Designing a nanobody against a bacterial Rrf2 family transcriptional regulator

The site on this Rrf2 family regulator posed a problem of mixed chemistry. An aromatic ring projected from a glycine-rich loop, among polar and positively charged side chains, so a binder had to cover a greasy patch without stranding the polar groups around it. All structures and binding effects described here came from computation, and none was measured.

Target sequence: MLRFSKKSDYGLIALKHIASQGEDNVVNAREISEKYNLPPDLLAKILQSLSKSGIIKSQFGSGGGYRMAKKPSEVTLKEIVQSIDGPVHLVGCSREDTDCSIEPQCTIKQMLLNVEQKLEAFFSTITLKDI

Starting nanobody: EVQLLESGGGLVQPGGSLRLSCAASGRTSSINAMGWFRQAPGKGREFVATIMLDTGDTYYGDSVKGRFTISRDNSKNTAYLQMNSLRAEDTAVYYCAAQPFEYAGEDGEEYYPYWGQGTQVTVSS

Predicted complex (target, then binder):
Amino acid sequence: MLRFSKKSDYGLIALKHIASQGEDNVVNAREISEKYNLPPDLLAKILQSLSKSGIIKSQFGSGGGYRMAKKPSEVTLKEIVQSIDGPVHLVGCSREDTDCSIEPQCTIKQMLLNVEQKLEAFFSTITLKDI
Amino acid sequence: EVQLLESGGGLVQPGGSLRLSCAASGRTSSINAMGWFRQAPGKGREFVATIMLDTGDTYYGDSVKGRFTISRDNSKNTAYLQMNSLRAEDTAVYYCAAQPFEYAGEDGEEYYPYWGQGTQVTVSS
Repeated sequence: MLRFSKKSDYGLIALKHIASQGEDNVVNAREISEKYNLPPDLLAKILQSLSKSGIIKSQFGSGGGYRMAKKPSEVTLKEIVQSIDGPVHLVGCSREDTDCSIEPQCTIKQMLLNVEQKLEAFFSTITLKDI
Repeated sequence: EVQLLESGGGLVQPGGSLRLSCAASGRTSSINAMGWFRQAPGKGREFVATIMLDTGDTYYGDSVKGRFTISRDNSKNTAYLQMNSLRAEDTAVYYCAAQPFEYAGEDGEEYYPYWGQGTQVTVSS
């Protein structure tokens, strides 16, 4: 069964809300946390990660908060998930060449790396506007 | 918990310069911005400057724009306020303040729950 992490789920919820306000409008983190019943400390870490990645940006001032830094059509699902959870990995040893006792003889490692790459490519075709 | 430690206050002549420092410790990863407020005798707190720690974007109060420069060194968790062309009106207690990410972008002092002890800046001939 394939699932997004809890952080990625909350990040998508928050990001869809920010995007729904339009490119010129801001929304503060408390508004998002209250509307969707998201844990405030976790939401704020997620928003910070999205801001560091350049997906959203804070706007300082009276009525300040977060706004989109890029058009929703320019923000891919890959970018969102990577900014929150890091690169996609299917298996523990697929990208990290450690602690895999069978790695020299692992007949499926290259196949799983290929599948990983195809998943990342697919996520790159989905944008915030598509969802 | 975030703790803020200011330094660099003092007595200076009009037209002079002074540099304030504010070192943050504790849960510094939770901080969106560091900034400065000041309070002259008998007056309320006035916003001076803030810097977004991630982007380096800076914002200034109208009374100090062009004379003061805020900067940061993230490796030291420290913000600096370079104050040039000081005037008698700049005499105040200067407070370092920090804004957590849950208040990101909001400019009122109520959105800065972490405060230093304050450092006196006196501009007098």

Numbering runs sequentially along each chain, rather than by an antibody scheme. Each round mutated the parent sequence, meaning the best design up to that point.

1. Variant Tyr103Leu behaved as a weaker binder in the prediction. Tyr103, in the binder's CDR3 loop, had rested against target Arg30, whereas the leucine variant could not be placed reliably. A flat ring may have suited the arginine's planar tip better than a branched chain did. The parent sequence was retained.

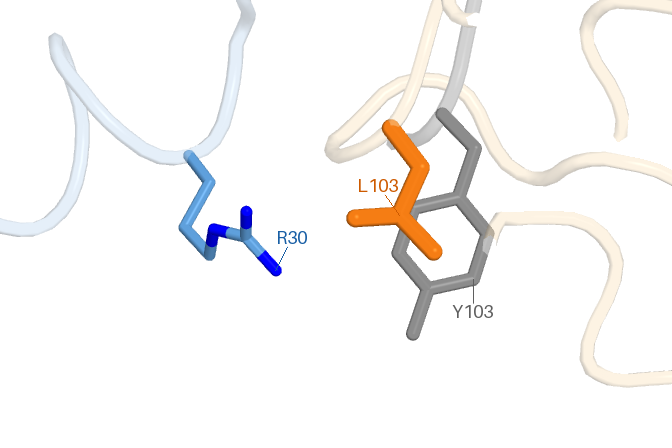
Tyr103Leu beside target Arg30, with the old side chain gray, the new one orange and target residues blue. Dashes in these pictures mark polar contacts in a single prediction; the description keeps to bonds found in a majority of the models.

2. Tyr112Met brought predicted binding down from that of the parent sequence and was discarded. This CDR3 tyrosine had lain against target Phe60. With methionine the binding arrangement became uncertain, so the value of ring-to-ring contact could only be inferred.

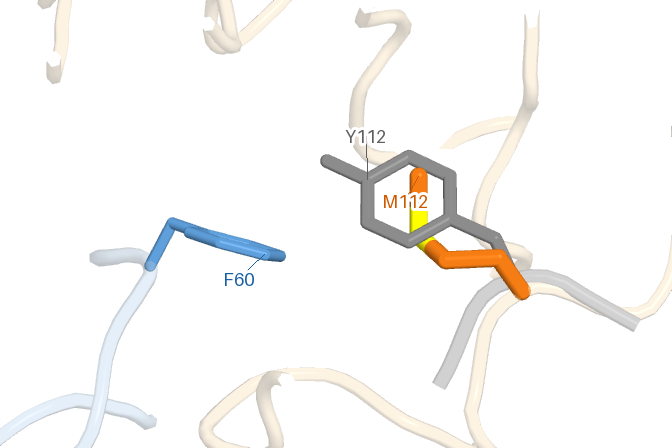
Tyr112Met beside target Phe60.

3. Gly105Arg was predicted to reduce affinity and was dropped. Gly105, in CDR3, had formed a backbone-to-backbone hydrogen bond with target Gly61. Such a close approach probably left little room for arginine, although the variant gave no dependable structure to confirm this.

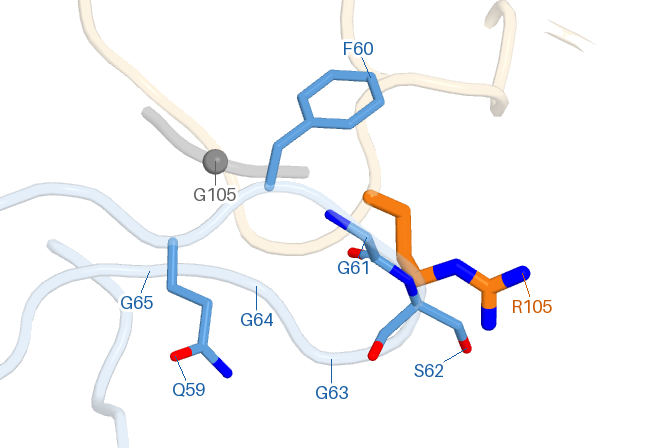
Gly105Arg laid onto the earlier design's pose, beside the target stretch from Gln59 to Gly65.

4. In predicted binding, Tyr103Phe + Tyr111Val was a step backward from the parent sequence. In CDR3, Tyr103 had leaned on target Arg30 while Tyr111 only grazed it. The variant's placement was unreliable, and neither mutation could be blamed individually. Keeping a ring at position 103 was not enough in this combination, and both tyrosines stayed.

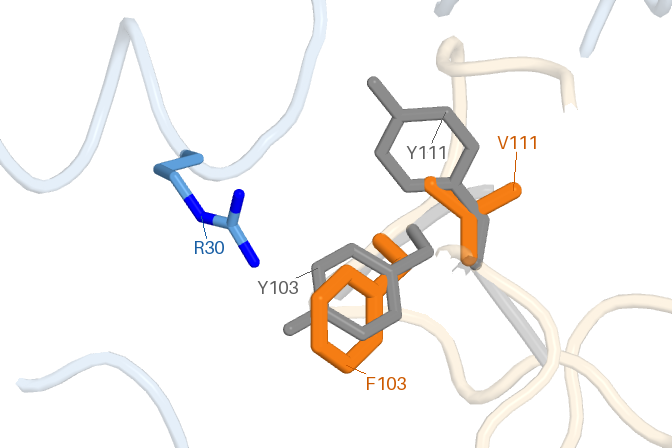
Tyr103Phe + Tyr111Val near target Arg30.

5. Asp107Ile left the binder's modelled hold on the target tighter. The CDR3 aspartate had touched target Phe60 and Gly61 and hydrogen-bonded to the backbone of Ser62. Isoleucine gave up that bond but kept the packing, plausibly sparing the cost of burying a charge beside a ring. Binder Ala33 now reached Phe60 as Phe47 lost it, while binder Met52 met target Ser58 and binder Tyr59 met Gly61. This variant became the parent sequence.

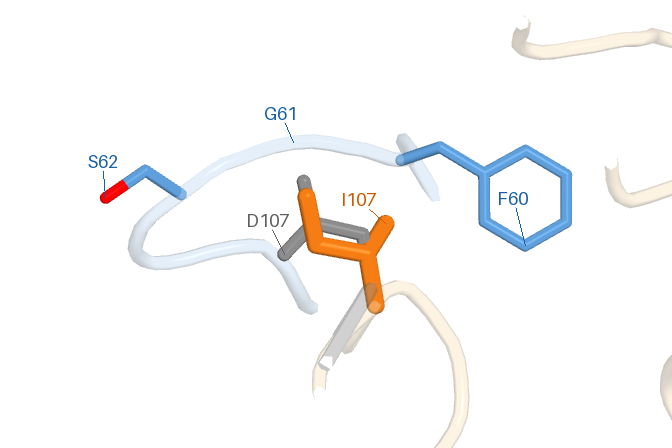
Asp107Ile beside target Phe60, Gly61 and Ser62.

6. Variant Tyr111Leu was computed to be a far poorer binder and was set aside. In the new parent sequence, Tyr111 of CDR3 both contacted and hydrogen-bonded to target Arg30. Leucine could not make that bond, and no trustworthy arrangement emerged. A purely aliphatic side chain seemed ill suited to this charged neighbor.

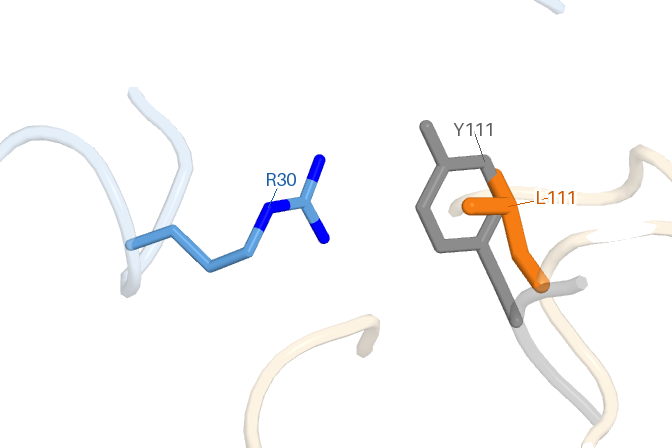
Tyr111Leu near target Arg30.

7. With Tyr59Met, predicted binding stayed about flat, and the parent sequence stood. The CDR2 tyrosine had covered target Phe60 and Gly61, but methionine reached only Phe60. Binder Asn32 gained a hydrogen bond to target Ser58 and binder Met52 touched target Gln59, while Tyr111 lost its bond to Arg30. These shifts may have offset one another.

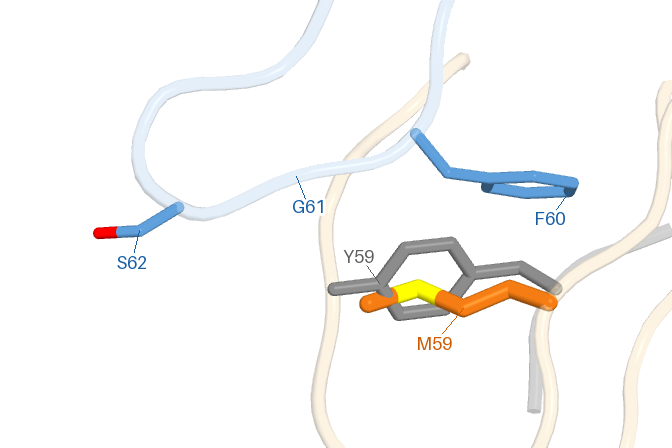
Tyr59Met beside target Phe60, Gly61 and Ser62.

8. Met52Asn was predicted to enhance affinity greatly. In CDR2, methionine had simply pressed against target Ser58 and Phe60. Asparagine still touched the ring and also hydrogen-bonded to the serine, a likely better match for a polar strand residue. Elsewhere, binder Asn32 bonded to Ser58, Asp54 formed a salt bridge with target Lys52, and Phe101 reached target Ser51. Binder Glu106 and Tyr111 lost hydrogen bonds to target Asn28 and Arg30, respectively. The mutation was carried forward.

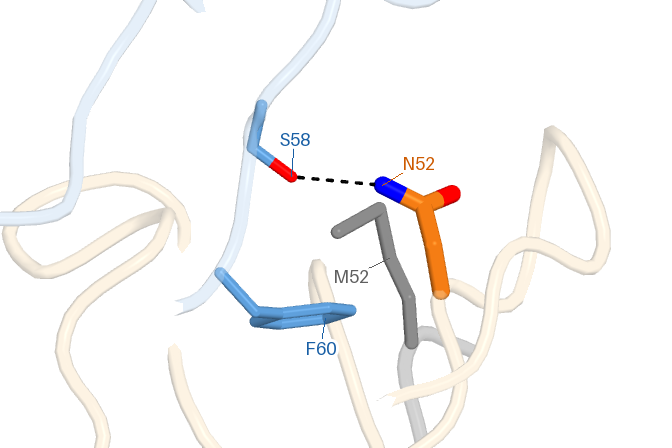
Met52Asn beside target Ser58 and Phe60.

9. For computed binding, Asp54Phe was a setback relative to the parent sequence. The CDR2 aspartate's salt bridge with Lys52, on a target helix, gave way to nonpolar contact with the same lysine. Packing apparently could not replace charge pairing here, and aspartate was kept.

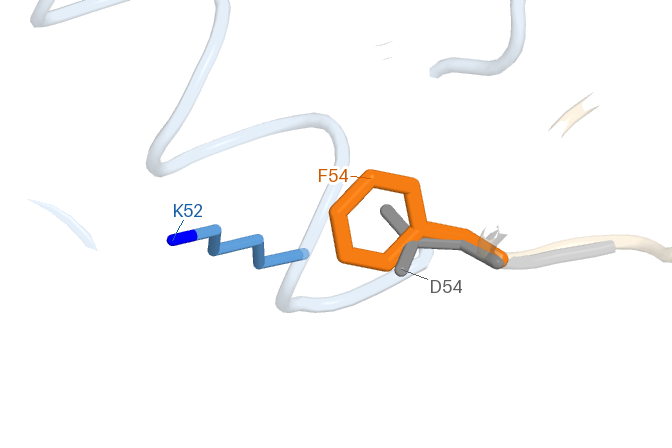
Asp54Phe beside target Lys52.

10. Phe101Tyr + Tyr111Lys tightened the predicted grip on the target. In CDR3, Tyr101 preserved phenylalanine's contacts with target Gln48, Ser51 and Lys52 and its backbone hydrogen bond to Tyr66, and added a hydrogen bond to Lys52. Tyr111 had by now only brushed target Arg30, and lysine put a like charge near it. The added bond offered a plausible explanation, but neither mutation was tested alone. Both entered the parent sequence.

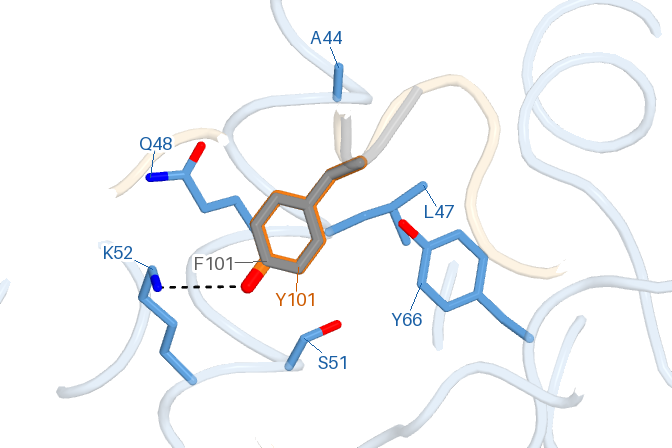
Phe101Tyr among target Ala44, Leu47, Gln48, Ser51, Lys52 and Tyr66.

11. Variant Glu106Pro was modelled as a severely compromised binder and was discarded. The CDR3 glutamate had formed a salt bridge with target Arg30, whereas proline lay against target Gly64. Proline also restricts the backbone and lacks an amide hydrogen, so it may have distorted the loop beside binder Gly105. This round could not separate lost charge from altered shape.

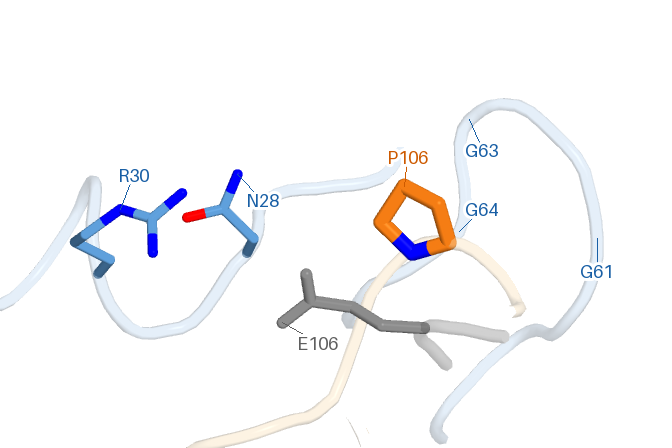
Glu106Pro near target Asn28, Arg30, Gly61, Gly63 and Gly64.

12. Ser29Leu left predicted binding roughly level with the parent sequence and was not adopted. This CDR1 position hydrogen-bonded through its backbone to target Gln48 and Lys52 with either side chain, which probably explained the tolerance. Leucine's extra contact with Lys52 brought no evident benefit.

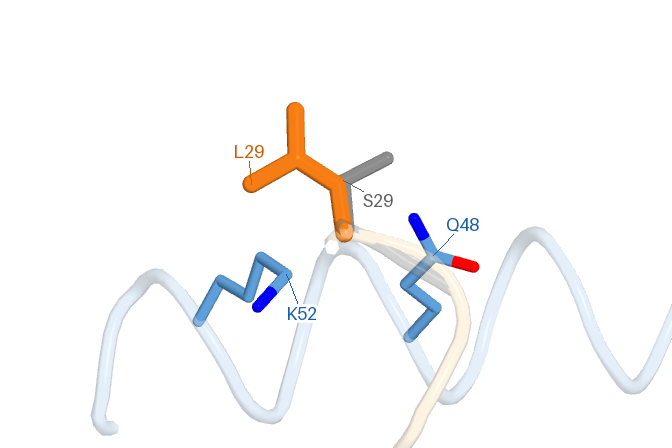
Ser29Leu beside target Gln48 and Lys52.

13. Asn32Phe came out as affinity-reducing in the prediction. In CDR1, a hydrogen bond to target Ser58 was exchanged for packing against Ser58 and Phe60. Binder Ser29 lost its bond to Gln48, Asp54 its salt bridge, and Tyr101 its contact with Ser51, while binder Glu102 came near the like-charged target Asp41. New contacts from Tyr101 to Gln48 and from Glu106 to Asn28 did not compensate. The bulky ring seemed to have shifted the interface, and asparagine remained.

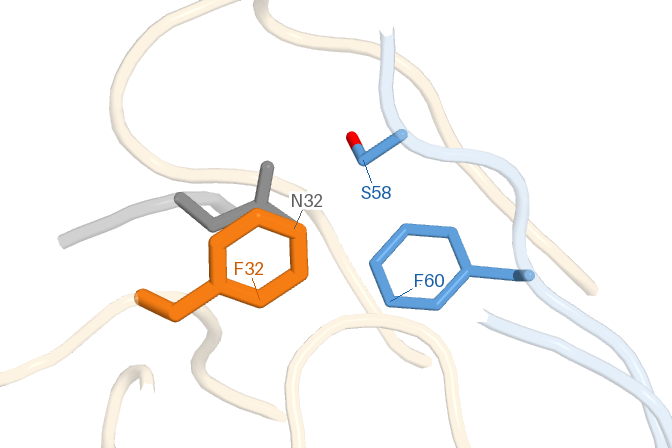
Asn32Phe beside target Ser58 and Phe60.

14. In predicted binding, Thr55Val was neither a clear gain nor a loss. Both of these similarly sized CDR2 side chains merely skimmed target Lys57. Binder Asp57 gained a salt bridge to that lysine while Ile107 lost contact with target Phe60, perhaps an even trade. The parent sequence was unchanged.

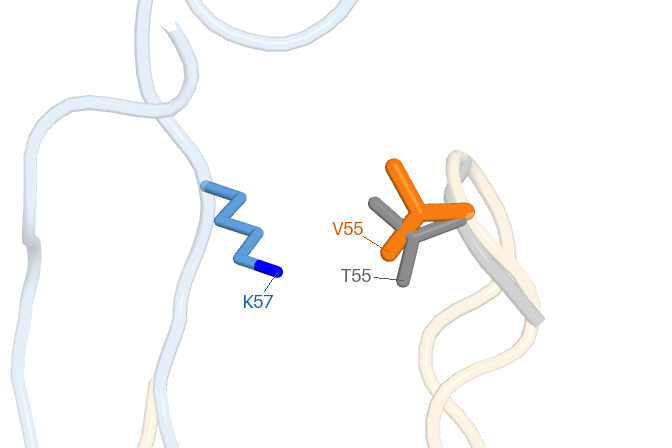
Thr55Val near target Lys57.

15. Glu106Gln left the computed hold about as it was, and was not adopted. Glutamine gave up the CDR3 salt bridge with target Arg30 and settled against target Asn28, while binder Lys111 no longer sat near Arg30. Relief of that repulsion may have offset the loss. The salt bridge was therefore dispensable here, suggesting that proline's penalty arose mainly from its shape.

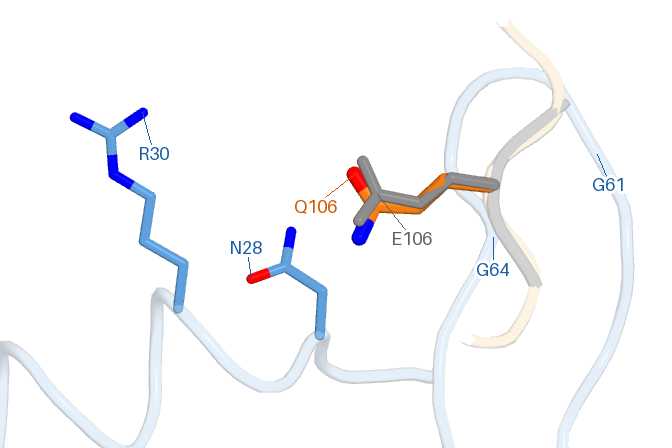
Glu106Gln near target Asn28, Arg30, Gly61 and Gly64.

The best design came from round 10 and carried Met52Asn + Phe101Tyr + Tyr111Lys + Asp107Ile. It was predicted to bind far better than the starting nanobody, with a confidently modelled interface.

Final sequence: EVQLLESGGGLVQPGGSLRLSCAASGRTSSINAMGWFRQAPGKGREFVATINLDTGDTYYGDSVKGRFTISRDNSKNTAYLQMNSLRAEDTAVYYCAAQPYEYAGEIGEEKYPYWGQGTQVTVSS

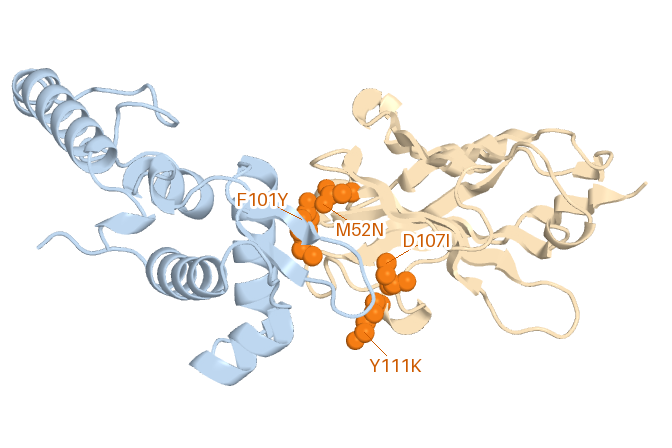
The final complex, with the target pale blue, the binder pale orange and side chains differing from the start as orange spheres.

The predictions favored surrounding target Phe60 with binder Ala33, Thr50, Asn52, Tyr59 and Ile107, with a nonpolar side chain preferred over aspartate at 107 and methionine tolerated at 59. Beside that patch, they favored small hydrogen-bonding residues, Asn32 and Asn52, facing target Ser58. Target Lys52 was best served by the acidic Asp54 and the aromatic Tyr101, although the latter was tested only together with Lys111. Backbone bonds from binder positions 29, 101 and 105 further anchored the model, and position 106 accepted glutamate or glutamine.

The predictions disfavored phenylalanine at binder positions 32 and 54, arginine at 105 and proline at 106. In the earlier parent sequences they also disfavored leucine at 103 or 111 and methionine at 112. Overall, they favored nonpolar cover for the target's exposed ring and polar partners for its serine and lysine neighbors.